# Design review: a minibinder for an Imm33 domain protein

## The starting design and how it sat

The target was a bacterial immunity protein Imm33 domain-containing protein, possibly a single domain of it, and the binder was a 75-residue minibinder. All structures and binding outcomes here were computed, and none was measured.

Target sequence: MLSQASDSPGRFRREPPAMPPNGRSVGFRQDGTVTDRVVDYRLANAEERHAASPRTFFIPPRSERESLSPGDPAKLLFELVDPGAGEPGAERMWVEVLRVDGTRYVGALMNAPRAITTLERGAVVEFGPEHVISTEATWPLLEKNMFVSRRSHEQDVRPGYVYREDPDNDRDSGWRALVGDESHEEVDDPGNVLLQAVGFLLDRWPELRPVLETDPINGSWAWDGAAERYVTVGDQEGD

Starting design: MTKYEKKGEATLEILEKYKDEDGFEWYKNIFMGYYKALLENPDDPEPQRILLEHAIIMFKQFARDIGIEAPVTAN

Structure prediction before any mutation:
Amino acid sequence: MLSQASDSPGRFRREPPAMPPNGRSVGFRQDGTVTDRVVDYRLANAEERHAASPRTFFIPPRSERESLSPGDPAKLLFELVDPGAGEPGAERMWVEVLRVDGTRYVGALMNAPRAITTLERGAVVEFGPEHVISTEATWPLLEKNMFVSRRSHEQDVRPGYVYREDPDNDRDSGWRALVGDESHEEVDDPGNVLLQAVGFLLDRWPELRPVLETDPINGSWAWDGAAERYVTVGDQEGD
Amino acid sequence: MTKYEKKGEATLEILEKYKDEDGFEWYKNIFMGYYKALLENPDDPEPQRILLEHAIIMFKQFARDIGIEAPVTAN
């Protein structure tokens, strides 16, 4: 029996989805009331959401959001209007750009909603760069988690030792960041290791960008203060 | 009851509606690690603050993983 990591389709896609099914689906009721439904969603303005919560709501740079072409996917945030008990506040869904009209886009919904009832796969959606929360060019690593030394985080100390190991799952980047002098007991204690999104660590320590760009290669790097950069090191312990 | 405890309980209640989704067990296991750290230092308020802050961040990451946003709880 083979042990398999779950990189399964159906939750996240590494590649853009295939074209949506080419079926206009009309919810044709006997009494013809489909067109009378009150729209139960609105597109969130992602720029406003990011401005209100910059550390917990990321969007791609505007240059990425402005450069979409027909065939490109864009992820939008569809807020539910007056969600009932137990309903989500919004759905994050992909839209394939069909055409570009000046600074606006027209696209087709690529997913079936989980809770929204007045949209279906293939529905036409008009949007702008301000609505885009993800693109194919968005660096997926930045949204994944990593483990960071509590001392590094709380004392705002540069991680002196950064390494990558096999991820636990698709949500784990595999990256780990330590001050560099932690004991094995310190590293093994869950209270000394904090979970953070990679993007937050890169924002604080931008010199990590060349290190993170070696993903998916496992390895170790140490901060070289004289060179003001991270350098590769052997994976020997004790040195 | 602190505001962090209230937010944590509300977050967990919403999170449990999605307990059958892929990835839930990974986030749960990380949360229990923080909880173990809390139990080992019961008089230290820093583990409590860190646990609740990171639990909220974890929930936002989990919600993103499954394509939703949970309703925002009151402050």

On binder helix 2, W26 lay against target N145, D168, N169, D172 and L195. Binder I30 and M58 also met target L195, while H54 on helix 3 rested on target L194. The loop after helix 3 formed backbone hydrogen bonds with the target strand spanning G89 to R92. Salt bridges joined binder E21 to target R114, binder D65 to target R171, and binder E69 to target R49 and R92.

Each mutant was compared with its parent sequence, the best design up to that point.

## The C-terminal loop and the target strand

I50L/I68K/E69L was predicted to diminish binding sharply. In the parent, binder I50 lay against target R150 and binder I68 against target P88. Leucine at 69 removed the carboxylate that paired with target R49 and R92, a plausible cause of the loss. The mutant could not be placed reliably, however, so its contacts were unknown.

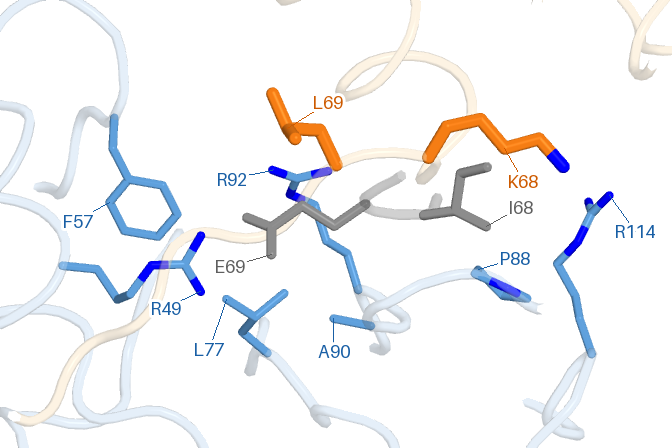
E69L and I68K are overlaid on the parent's pose near target R49, P88 and R92, with old side chains gray, new ones orange and target residues blue. The close-ups each come from a single predicted structure, whose polar contacts are dashed; some don't hold up in repeat predictions, and the text doesn't count them.

Predicted affinity was also far lower for K17D/Y18V/E69L. Binder K17 had rested on target G86, and binder Y18 had only grazed target P88 and R114. No dependable binding geometry emerged. Suspicion again fell on the lost charge at 69, although the helix 1 changes could have contributed.

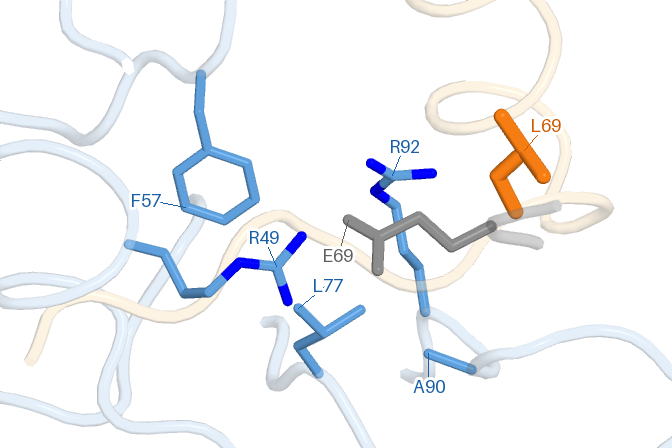
E69L is superimposed on the parent's pose beside target R49, L77, A90 and R92.

## Helix 2 and the surface around target L195

Computed binding fell steeply with Y27F/I30Y/R64K. Phenylalanine lacked the hydroxyl of binder Y27, which had hydrogen-bonded to target N145, and tyrosine at 30 may have been too bulky against target L195. Lysine at 64 kept a positive charge at a position close to target R92. Without a trustworthy model of the complex, these remained inferences.

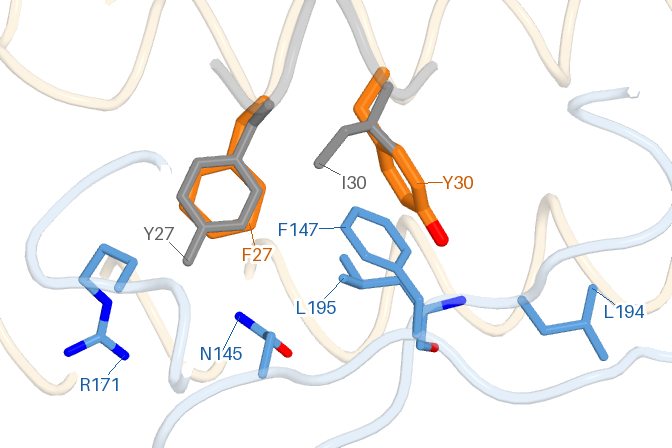
I30Y and Y27F are laid onto the parent's pose with target N145, F147, R171 and L195.

W26Y/Y34R/I50A was expected to be a much weaker binder. In the parent, W26 had spread its indole over the target and hydrogen-bonded to D168 there, while binder Y34 bonded to the backbone of target L195. The mutant's placement was uncertain, but a smaller ring at 26 and an alanine facing target R150 would probably bury less surface.

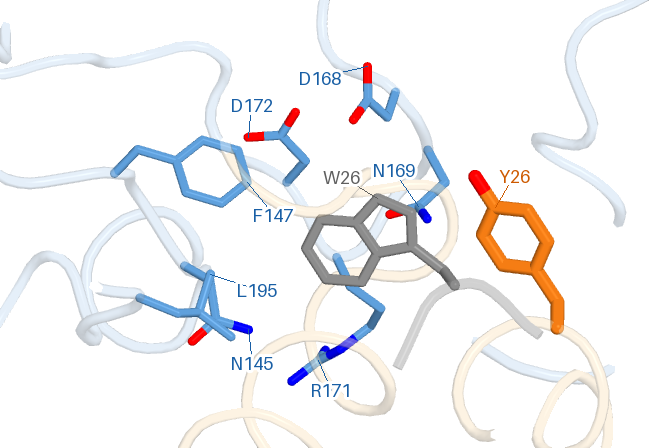
W26Y is shown on the parent's pose among target N145, D168, N169, D172 and L195.

## Helix 3 and its neighbours

E40K/R49N/G67W lowered predicted affinity by a wide margin. Binder E40 and R49 had no consistent target partners, whereas binder G67 shared a backbone hydrogen bond with target R92. Glycine permits backbone angles that tryptophan disfavors, so the loop may have been distorted, though no reliable pose was available to show it.

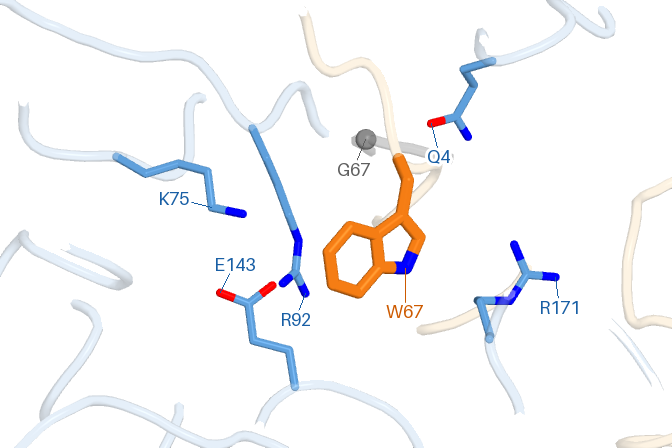
G67W is shown with target K75, R92, E143 and R171.

K17E/W26Y/H54N was predicted to diminish binding greatly. It reversed the binder's charge beside target G86, shrank the ring at 26 and removed the imidazole that had rested on target L194. The binder found no convincing position. Both mutants carrying W26Y had fared badly, which suggested a preference for tryptophan without isolating it.

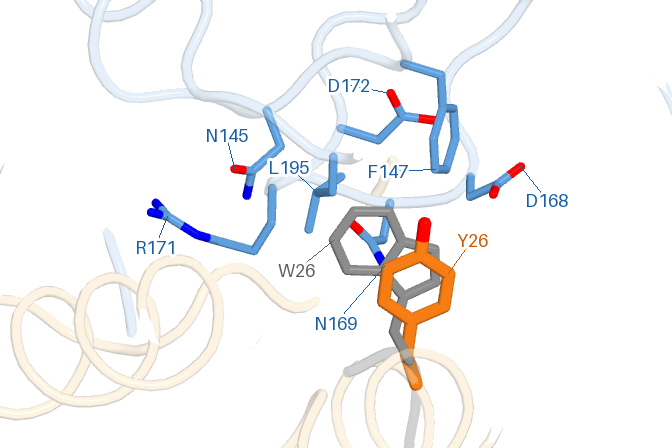
W26Y is overlaid on the parent's pose next to target N145, F147, D168 and D172.

With M58L/A63G/D65Y, computed binding went far down. Tyrosine could not replace the salt bridge from binder D65 to target R171, and glycine at 63, a position without a steady contact, may have loosened helix 3. Whether binder L58 could meet target L195 as methionine had was unclear, since the pose was unresolved.

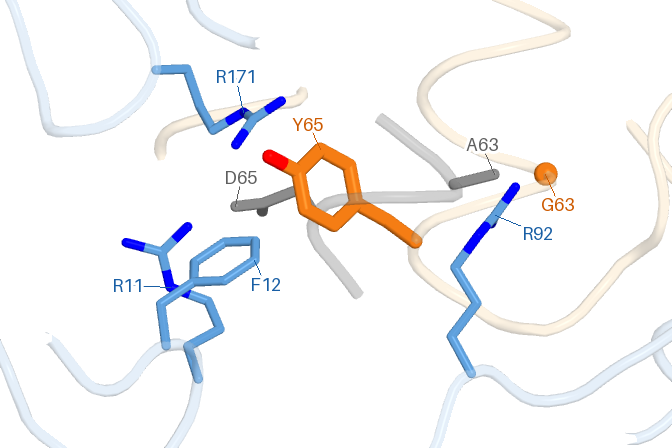
D65Y and A63G are superimposed on the parent's pose near target R11, F12, R92 and R171.

## The target loops around P88 and R114

D22E/G33I/A70F left predicted affinity about level. Binder E22 gained a backbone-mediated hydrogen bond with target R171, binder I33 settled against target P190, and binder F70 covered target G86, E87 and P88. The old residues had made little or no contact. Binder K17 also gained a salt bridge to target E87, while binder E69 lost touch with target L77. The added contacts did not explain the flat result, and the starting design remained the parent sequence.

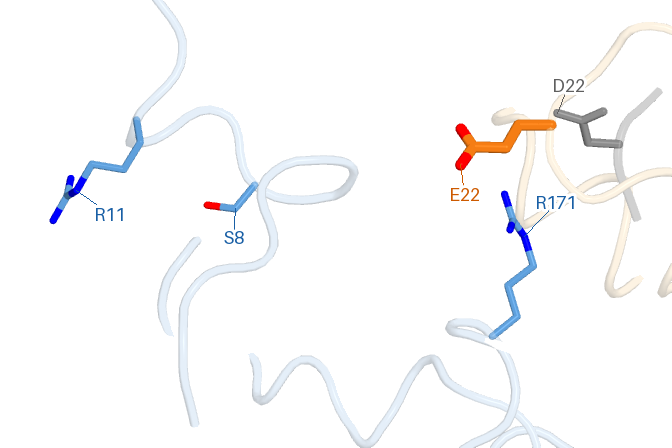
D22E is shown with target S8, R11 and R171.

M58W/I68L/A70F was predicted to boost binding and became the parent sequence. In a shifted pose, binder W58 kept methionine's contact with target L195 and also reached target N145, N169, R171 and D172. Leucine at 68 added target E91 and R114 to the existing contact with P88. Binder F70 lay on target E87 and P88, where alanine had only brushed G89. Broader packing probably helped, but no single change could be credited, and A70F had also appeared in the preceding, neutral mutant.

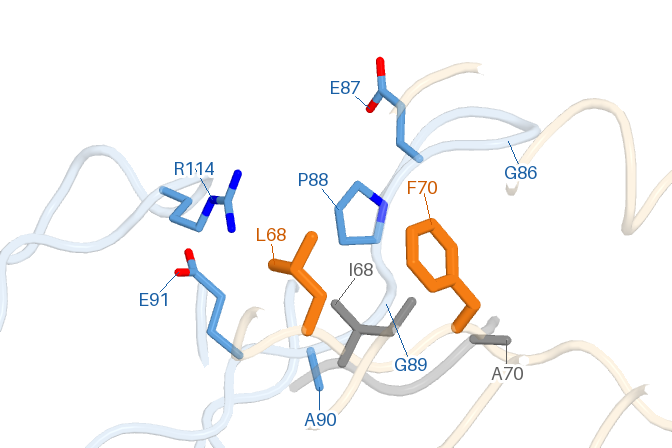
I68L and A70F are shown beside target E87, P88, E91 and R114.

Against this new parent, E21F/I50H/L68V had far lower predicted affinity. The binder adopted a different pose, in which F21 and V68 had no stable partners and H50 only skimmed target E165. Gone were the salt bridge from binder E21 to target R114, the contact of binder I50 with target G191, and the packing of binder L68. Both 21 and 68 had engaged target R114, so changing them together may have released that edge.

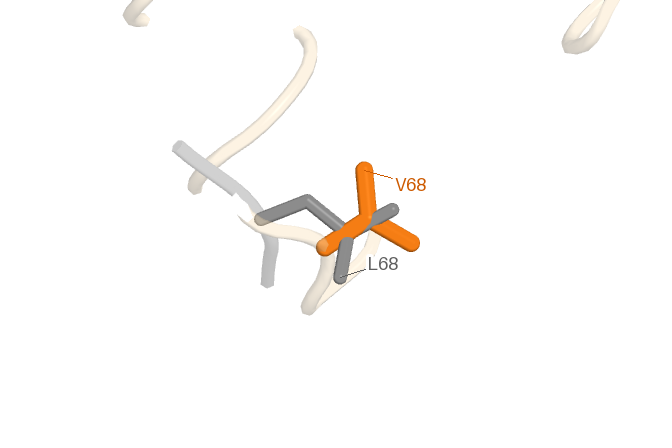
L68V is shown with the parent laid onto the new pose and no target residue near enough to draw.

## The acidic target loops and the L195 strand

G23H/P47K/W58V was expected to be a much stronger binder, and it became the parent sequence. Binder G23 and P47 had made no lasting contacts. Now binder H23 lay against target N169 and R171 and hydrogen-bonded to target D170, while binder K47 formed a salt bridge with target D189. A hydrogen-bonding ring and a positive charge plausibly suited these acidic loops.

Valine at 58 kept only the contact with target L195, and binder W26 gained packing on target N145 and R171 and a hydrogen bond to D168. The smaller residue may have freed space for W26, although its effect was not separated from the other changes.

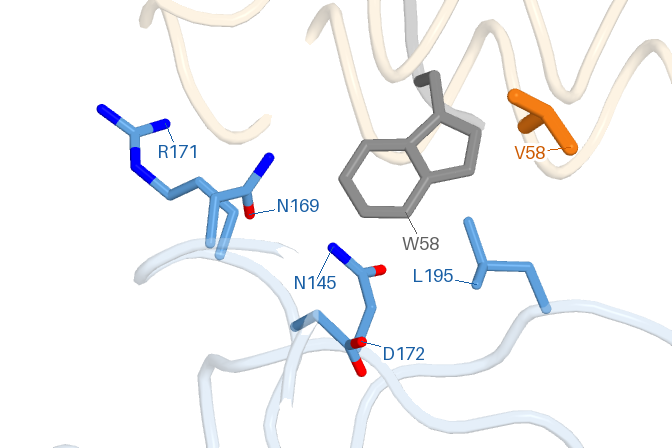
W58V is shown with target N145, N169, R171, D172 and L195.

## The flanks at target P190 and P88

Computed binding dropped heavily for L51I/I66Y/F70L. In the parent, L51 rested on target P190, I66 made a backbone hydrogen bond to target R114, and F70 covered target E87 and P88. The mutant docked differently, with I51 grazing target D168, Y66 grazing target A52 and S53, and L70 lacking a steady partner. Side-chain shape may have mattered here, since all three replacements were still largely hydrophobic.

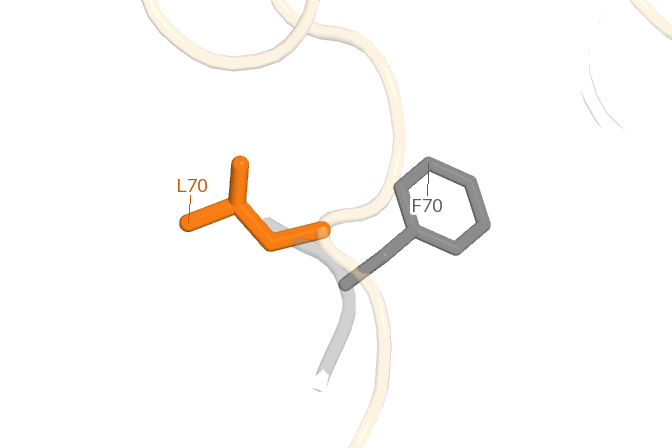
F70L is shown with the parent superimposed on the new pose, where no target residue is within drawing range.

E21W/L51V/E69L was predicted to be a far weaker binder. The pose changed, and none of the new residues held a consistent contact. The salt bridges to target R114, R49 and R92 disappeared, along with the packing of binder 51 on target P190. This fitted a need for acidic partners opposite those arginines, though E69L was never tested alone.

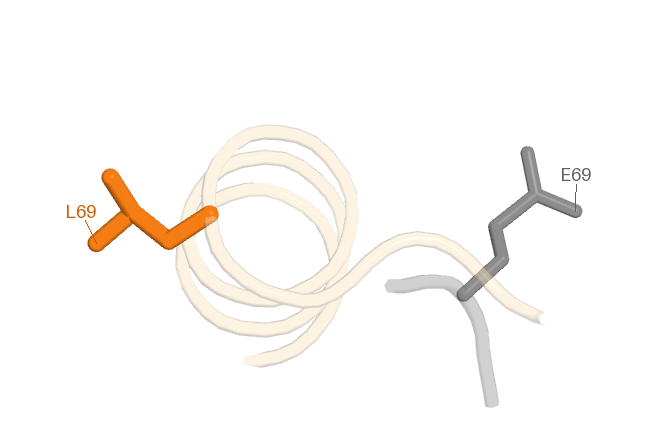
E69L is shown with the parent overlaid on the new pose and no target residue close enough to appear.

L51T/I57V/L68I also sent predicted affinity far lower. Binder T51 lost leucine's contact with target P190, binder I68 kept target P88 and R114 but lost E91, and position 57 remained marginal. Elsewhere, binder K47 lost its salt bridge to target D189 and binder W26 left target R171. These losses apparently outweighed new helix 2 packing on target F147 and L195 and the separation of binder R49 from the like-charged target R150.

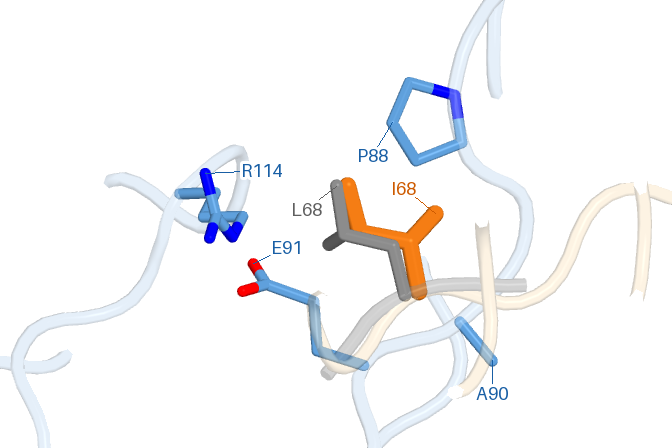
L68I is shown beside target P88, A90, E91 and R114.

R49H/I57R/L68R left computed binding essentially unchanged, and the parent sequence was kept. Histidine at binder 49 removed the like-charge pairing with target R150. Binder R57 hydrogen-bonded to target H153 and lay along L194 and L195, all of which isoleucine had scarcely reached. Binder R68 still met target P88 and R114 but brought a positive charge close to the latter. Hydrogen bonds from binder Q61 to target N145 and from binder I66 to target R114 were lost, so gains and losses may have cancelled.

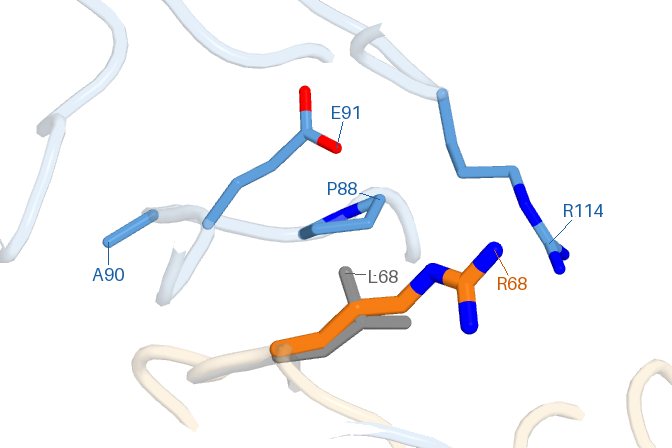
L68R is shown with target P88, A90, E91 and R114.

## The whole interface

The best design carried G23H/P47K/M58V/I68L/A70F relative to the start. Its predicted affinity was far higher, and its interface was modelled with confidence.

Final sequence: MTKYEKKGEATLEILEKYKDEDHFEWYKNIFMGYYKALLENPDDPEKQRILLEHAIIVFKQFARDIGLEFPVTAN

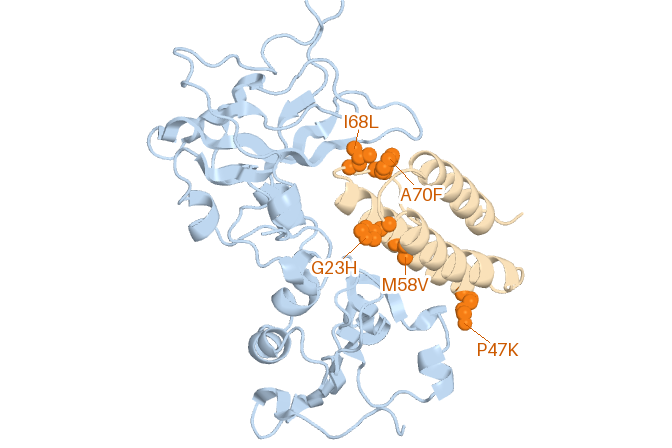
The final complex is shown with the target pale blue, the binder pale orange and side chains that differ from the start as orange spheres.

Because changes always came in groups, preferences at single positions remained inferences. The predictions favored acidic binder residues at 21, 65 and 69, facing target R114, R171 and the R49 and R92 pair respectively. At the centre they favored tryptophan at binder 26, with a compact hydrophobic residue at 58 and hydrogen-bonding rings at 27, 34 and 54. Around it they favored binder H23 and K47 against the acidic target loops, L51 on target P190, and a binder loop with G67 beside the target strand and L68 and F70 over target P88.

The predictions disfavored mutants that removed those acids, shrank binder W26, put bulk at 30 or 67, or replaced the leucines at 51 and 68 with beta-branched residues. Extra contacts alone did not guarantee higher predicted affinity.